Interviewer: The starting design is a nanobody against a redox-active protein from an unclassified Porphyromonas.

Target: MASTFFHNASNNWNCAQSVHKSQQELTGLTDDDIELIYRSKGGGRAEGGMCGAIYAASSLINAEHSAQLIETFRQRAGGLTCAELKGKYNRPCSALVDMAQEILLATQATLNEENR

Nanobody: QVQLQESGGGTVQPGGSLKLSCSAAPEIIRAVLNVGWFRQAPGQEREFVAGIRWRRGTAYYADSVKGRFTISRDNAMNAVYLQMNSVKAEDTAVYYCAASRGITRLLSEGDVDYWGQGTQVTVSS

In silico complex, binder last:
Amino acid sequence: MASTFFHNASNNWNCAQSVHKSQQELTGLTDDDIELIYRSKGGGRAEGGMCGAIYAASSLINAEHSAQLIETFRQRAGGLTCAELKGKYNRPCSALVDMAQEILLATQATLNEENR
Amino acid sequence: QVQLQESGGGTVQPGGSLKLSCSAAPEIIRAVLNVGWFRQAPGQEREFVAGIRWRRGTAYYADSVKGRFTISRDNAMNAVYLQMNSVKAEDTAVYYCAASRGITRLLSEGDVDYWGQGTQVTVSS
């Protein structure tokens, strides 16, 4: 579960870093890479105020397929921005991190099946 | 704009060998997770040849080239190579370097975010 990395004692990682950490075996990014690159993408600081969890998940899928992943998240979570998700729907960040990971894994499975 | 640049194409006899290179701009290589090769023969769709998970070094291949072609990478040079051995007439094509920011293997055109311009490989006697 990606949420196990969210605000962990060792790194105090944000939503975006937690999603990236959950895929570390596939990405090969080090913990230092995750810290350097994705620290600034949590807390609504991603472009357009986007939720860091879905921002990170969308960055892990190529551009042609990322739009569908984002739309799936929007439908399940009820929005895309921190303002919408926290303010309107009171979604906890750990749940958003795990939802983004679930959608990412489902998207990967679909793409792998179609390419087989 | 040239973000990926292929080199090493040319003419090779059946059964021979050829090595292709792809150099990537540093900003591209930092953004991508999978790099690989596609090819297109005249009148055909572009097809996957080989890919590599850039940071992990894990290689994967189309069945048609498995055991004959080897993909490798050089982190210091920001380069990816395709060693083509035991080439066949059917390997004649334009070879394209390709890259993706995604964690999904680079297996189809829909997975590709960046394309090179292509280099011709011709297998003839």
């Amino acid at each position: 579960m990606a949420s196990t990395f969210f605000h962990n004692a060792s790194n105090n990682w944000n939503c975006a870093q937690s999603v990236h950490k959950s895929q570390q075996e596939l990405t090969g990014l080090t913990d230092d890479d995750i810290e350097l690159i994705y620290r600034s993408k949590g807390g609504g600081r991603a472009e357009g105020g986007m939720c860091g969890a879905i921002y990170a998940a969308s960055s892990l899928i190529n551009a042609e397929h990322s739009a569908q992943l984002i739309e799936t998240f929007r439908q399940r979570a009820g929005g895309l921005t921190c303002a919408e998700l926290k303010g309107k729907y009171n979604r906890p960040c750990s749940a958003l991190v795990d939802m983004a990971q679930e959608i990412l894994l489902a998207t990967q499975a679909t793409l792998n099946e179609e390419n087989r | 704009q040239v973000q990926l640049q292929e080199s090493g194409g040319g003419t090779v006899q059946p059964g021979g060998s050829l090595k292709l290179s792809c150099s990537a701009a540093p900003e591209i290589i930092r953004a991508v997770l999978n790099v690989g090769w596609f090819r297109q023969a005249p009148g055909q769709e572009r097809e996957f040849v080989a890919g590599i998970r850039w940071r992990r070094g894990t290689a994967y291949y189309a069945d048609s080239v498995k055991g004959r072609f080897t993909i490798s990478r050089d982190n210091a040079m920001n380069a990816v190579y395709l060693q083509m051995n035991s080439v066949k007439a059917e390997d004649t094509a334009v070879y394209y370097c390709a890259a993706s920011r995604g964690i999904t293997r680079l297996l189809s055109e829909g997975d590709v975010d960046y394309w090179g311009q292509g280099t011709q490989v011709t297998v003839s006697s």

How does it sit?

Designer: The structures, and every gain, loss or tie, are computational estimates rather than measurements. Numbering is sequential along each chain, not an antibody scheme.

In the binder's CDR3, Ile103 nestles among target Gln23, Leu26, Leu60, Leu104 and Gln108, while Arg101 hydrogen-bonds to target Ser66 and the backbone of Ser58 and Ile61. CDR2's Arg55 and Arg56 meet the target between Gln24 and Asp33, and CDR1's Leu33 rests on target Thr27.

Interviewer: What happens with Arg53Leu/Leu107Thr?

Designer: Predicted affinity falls sharply, so the start remains the incumbent. Binder Arg53 only grazes target Leu26, and Leu107 lies against target Asn115. The variant cannot be placed reliably, and those modest contacts don't explain why.

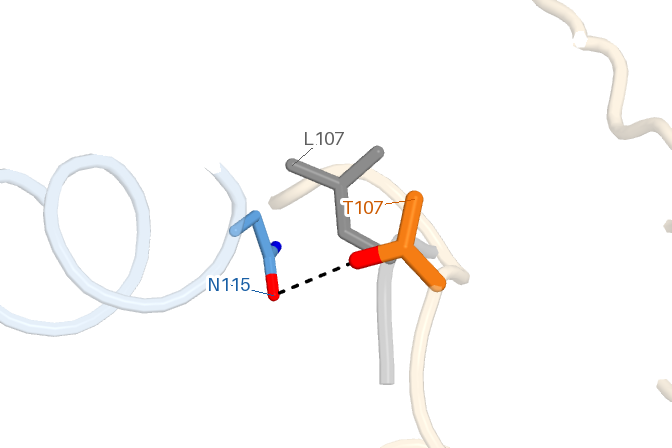
Leu107Thr beside target Asn115, with the old side chain gray, the new one orange and target residues blue. Here and below, any dashes link polar atoms that lie close in one sampled model; the text follows the consensus of the predictions, so the two can differ.

Interviewer: And Gly110Ser?

Designer: It outperforms the start in silico and becomes the incumbent. Serine keeps glycine's backbone hydrogen bond to target Asn62 and adds backbone and side-chain bonds to target His65. A small hydroxyl group seems to suit this polar spot.

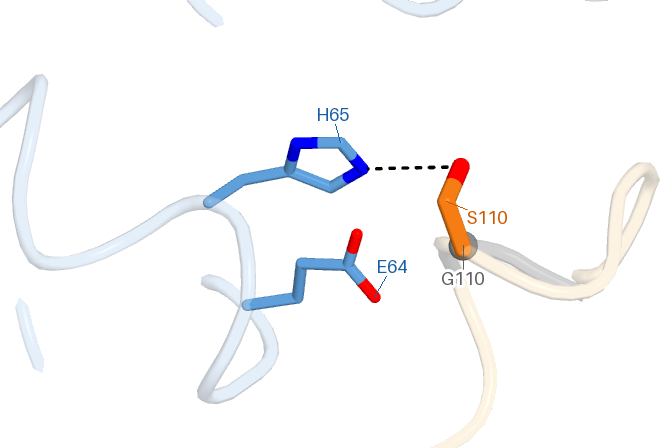
Gly110Ser with target Glu64 and His65.

Interviewer: What about Arg56Gly/Thr104Asp?

Designer: That step is computed to be strongly unfavorable, with no dependable pose. Glycine removes the arginine that forms a salt bridge with target Glu25, and aspartate puts a charge where threonine touches target Gln108 and Leu111. Either could be responsible.

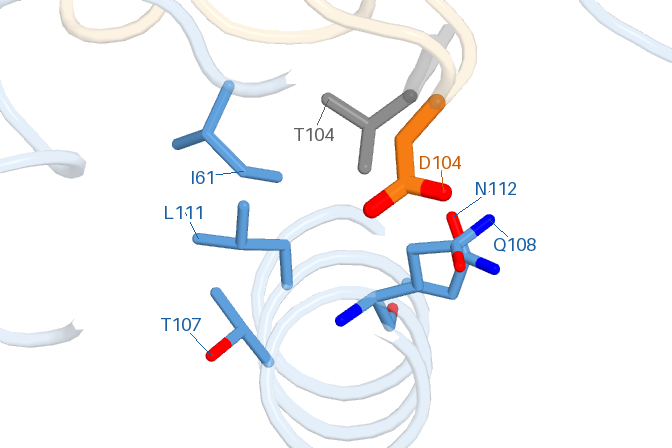
Thr104Asp laid onto the earlier design's pose, near target Ile61, Gln108 and Leu111.

Interviewer: How does Arg101Tyr/Asp113Asn fare?

Designer: It underperforms badly in silico, and its placement is uncertain. Tyrosine probably cannot reproduce arginine's hydrogen bonds. But binder Asp113, which touches target Asn62 and bonds to the Ala63 backbone, changes too, so the cause isn't isolated.

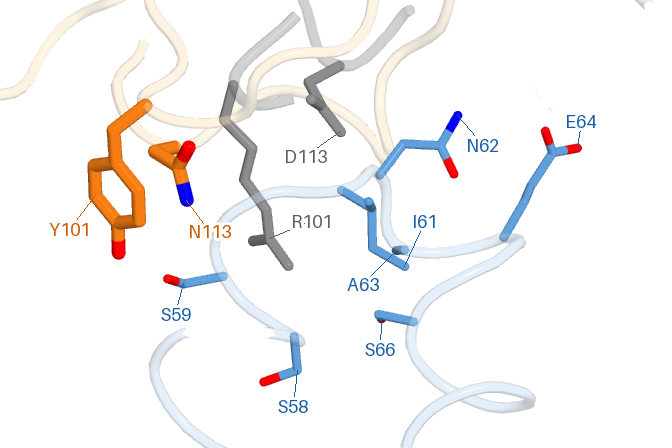
Arg101Tyr/Asp113Asn with target Ser58, Ile61, Asn62, Ala63 and Ser66.

Interviewer: What does Gly102Met do?

Designer: Predicted affinity falls steeply. The glycine skims target Leu60, Ile61 and Asn62, and no convincing pose emerges with methionine. There may be no room for a side chain, or the loop may need glycine's flexibility.

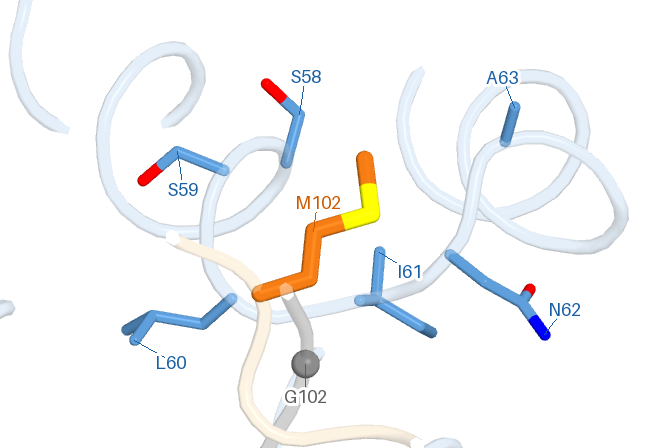
Gly102Met near target Leu60, Ile61 and Asn62.

Interviewer: And Asp111His?

Designer: It is computed to be about neutral, so aspartate stays. Histidine trades hydrogen bonds with target Asn62 and Asn115 for packing against target Leu111 and a bond to its backbone. Elsewhere, binder Arg53 settles against target Leu26, while Thr104 loses target Gln108 and Ser110 loses a bond to target His65. The changes may cancel out.

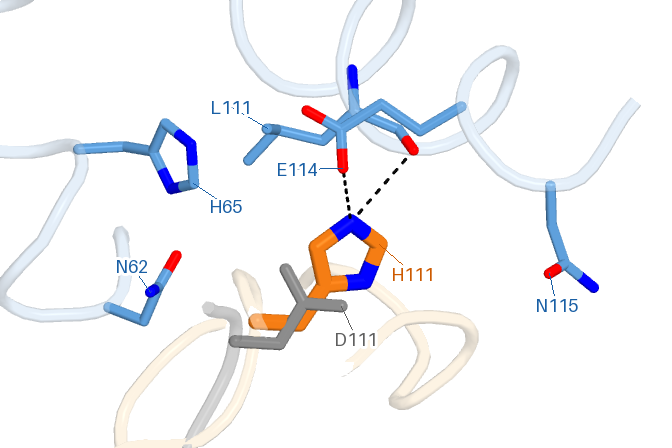
Asp111His with target Asn62, His65, Leu111 and Asn115.

Interviewer: What comes of Arg105Asp/Ser110Phe?

Designer: The pair is computed to be very unfavorable and has no trustworthy pose. Binder Arg105 merely brushes target Asn115, though reversing its charge could matter. Phenylalanine replaces the hydroxyl that bonds to target His65 with a ring that may not fit.

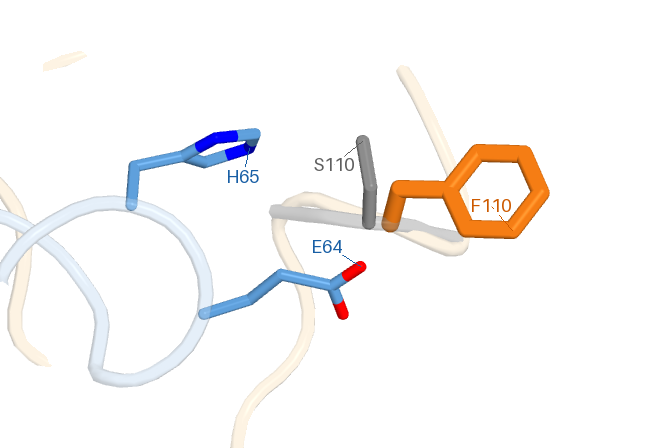
Ser110Phe beside target Glu64 and His65.

Interviewer: What about Arg101Ala?

Designer: Predicted affinity falls a long way. Alanine just grazes target Ser59 and Leu60, losing the bonds to Ser58, Ile61 and Ser66 and the packing against Asn62 and Ala63. This single mutation suggests that arginine's reach and hydrogen-bond donors matter greatly.

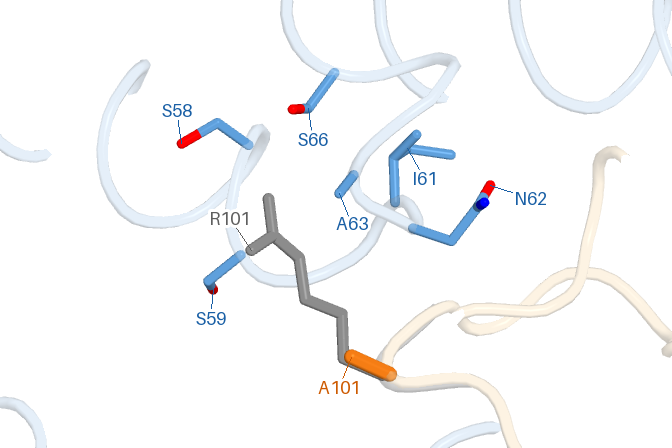
Arg101Ala with target Ser58, Ile61, Asn62 and Ser66.

Interviewer: And Arg101Met/Ile103Phe?

Designer: It heavily underperforms the incumbent in silico, leaving the pose unresolved. Methionine is long but lacks arginine's donors, and phenylalanine may crowd the space between target Leu26 and Leu60. Their effects can't be separated.

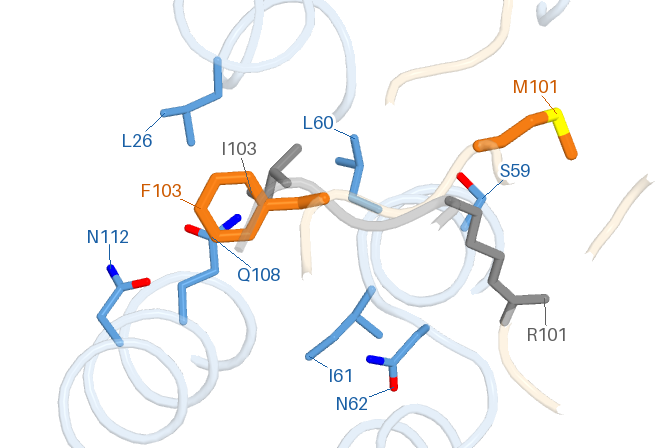
Arg101Met/Ile103Phe with target Leu26, Leu60, Asn62 and Gln108.

Interviewer: How about Arg101Tyr/Asp113Trp?

Designer: The fall in predicted affinity is large, again without a reliable placement. Losing arginine could suffice, judging by the alanine variant, although tryptophan may also be too bulky beside target Asn62 and Ala63.

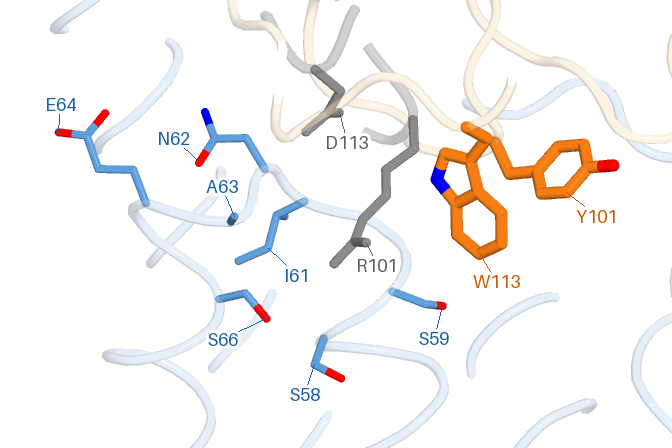
Arg101Tyr/Asp113Trp with target Ser58, Asn62, Ala63 and Ser66.

Interviewer: Where does Ile103Leu/Leu107Arg land?

Designer: It underperforms by a wide margin in silico. Leucine keeps the backbone bond to target Leu60 but exchanges target Leu104 and Gln108 for Thr27. The new arginine still lies against target Asn115. Binder Arg56 shifts from target Gly28 to Leu26, and Ser110 loses a bond to target His65, so the disturbance seems to spread.

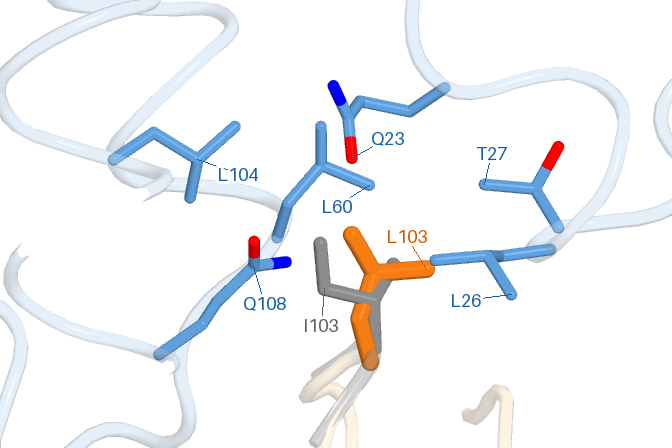
Ile103Leu among target Gln23, Leu26, Thr27, Leu60, Leu104 and Gln108.

Interviewer: What of Arg55Tyr/Arg105Lys?

Designer: This step is computed to be markedly unfavorable. Tyrosine retains contact with target Gly28 and Leu29 but loses Thr27 and the salt bridge to Asp33. Lysine finds no lasting partner, and binder Ser110 loses a bond to target His65. The missing charge pair is a plausible cause, though not an isolated one.

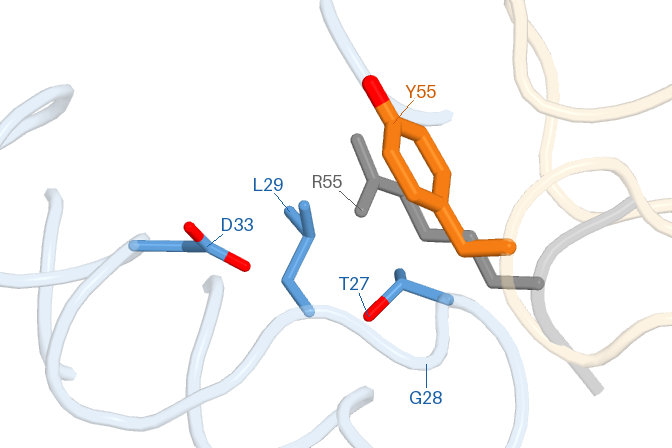
Arg55Tyr with target Thr27, Gly28, Leu29 and Asp33.

Interviewer: And Ser100Thr?

Designer: Predicted affinity falls. Either residue only brushes target Asn62, yet binder Arg55 loses its salt bridge and Ser110 a bond to target His65. Perhaps the extra methyl group nudges the loop and alters how the binder sits.

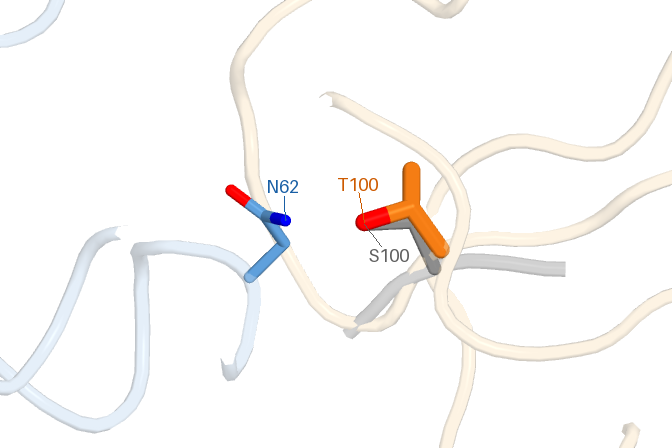
Ser100Thr beside target Asn62.

Interviewer: What happens with Leu107Gln/Ser108Ala?

Designer: Predicted affinity rises, and both mutations join Gly110Ser in the incumbent. Where leucine leaned on target Asn115, glutamine bonds to the backbone of target Glu113 and Glu114 and lies against Arg116. Binder position 108 remains peripheral. Binder Asp111 swaps its bond to target Asn115 for one to His65 and a salt bridge with Arg116. An amide may suit the target's polar tail, but neither mutation can take sole credit.

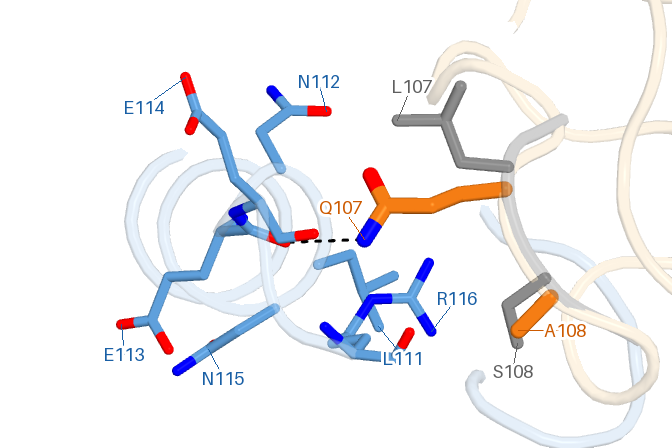
Leu107Gln/Ser108Ala with target Glu113, Glu114, Asn115 and Arg116.

Interviewer: How does Ile103Leu do by itself?

Designer: It underperforms the new incumbent in silico, so isoleucine stays. Leucine keeps the same target partners and adds Thr27, so the contacts don't explain the drop. Isoleucine's branching may simply fit better.

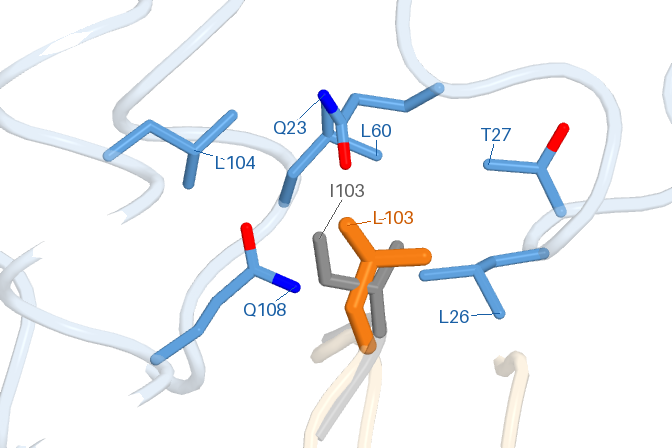
Ile103Leu with target Gln23, Leu26, Thr27, Leu60 and Gln108.

Interviewer: Which design is best overall?

Designer: The one carrying Gly110Ser/Leu107Gln/Ser108Ala. It far outperforms the start in silico, with moderate confidence in its predicted interface.

Final design: QVQLQESGGGTVQPGGSLKLSCSAAPEIIRAVLNVGWFRQAPGQEREFVAGIRWRRGTAYYADSVKGRFTISRDNAMNAVYLQMNSVKAEDTAVYYCAASRGITRLQAESDVDYWGQGTQVTVSS

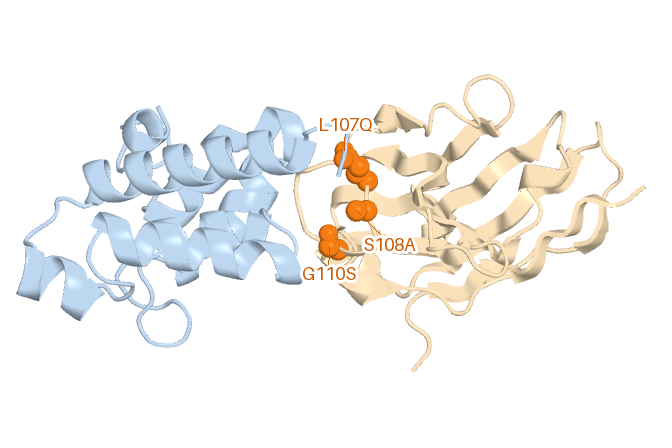
The final complex, with the target pale blue, the binder pale orange and side chains that differ from the start as orange spheres.

Interviewer: So what does this target want from a binder?

Designer: The predictions favor a CDR3 with arginine at 101, donating hydrogen bonds to the target backbone, and isoleucine at 103, fitted against target Leu26 and Leu60. Nearby they favor keeping binder Ser100 and Gly102 small. Further along, they prefer serine at 110 for target His65, and glutamine at 107 together with alanine at 108 by the target's tail.

The best model also retains binder Arg55 and Arg56 near the target's acidic Asp33 and Glu25, along with binder Thr104 and Asp113, though evidence for these comes only from paired mutations. Binder position 111 tolerates histidine, at least before its salt bridge forms.

The predictions argue against replacing binder Arg101, enlarging positions 100 or 102, or reshaping Ile103 even to leucine. Less certainly, they discourage aromatic rings at binder positions 55, 110 and 113, and a negative charge at 104 or 105.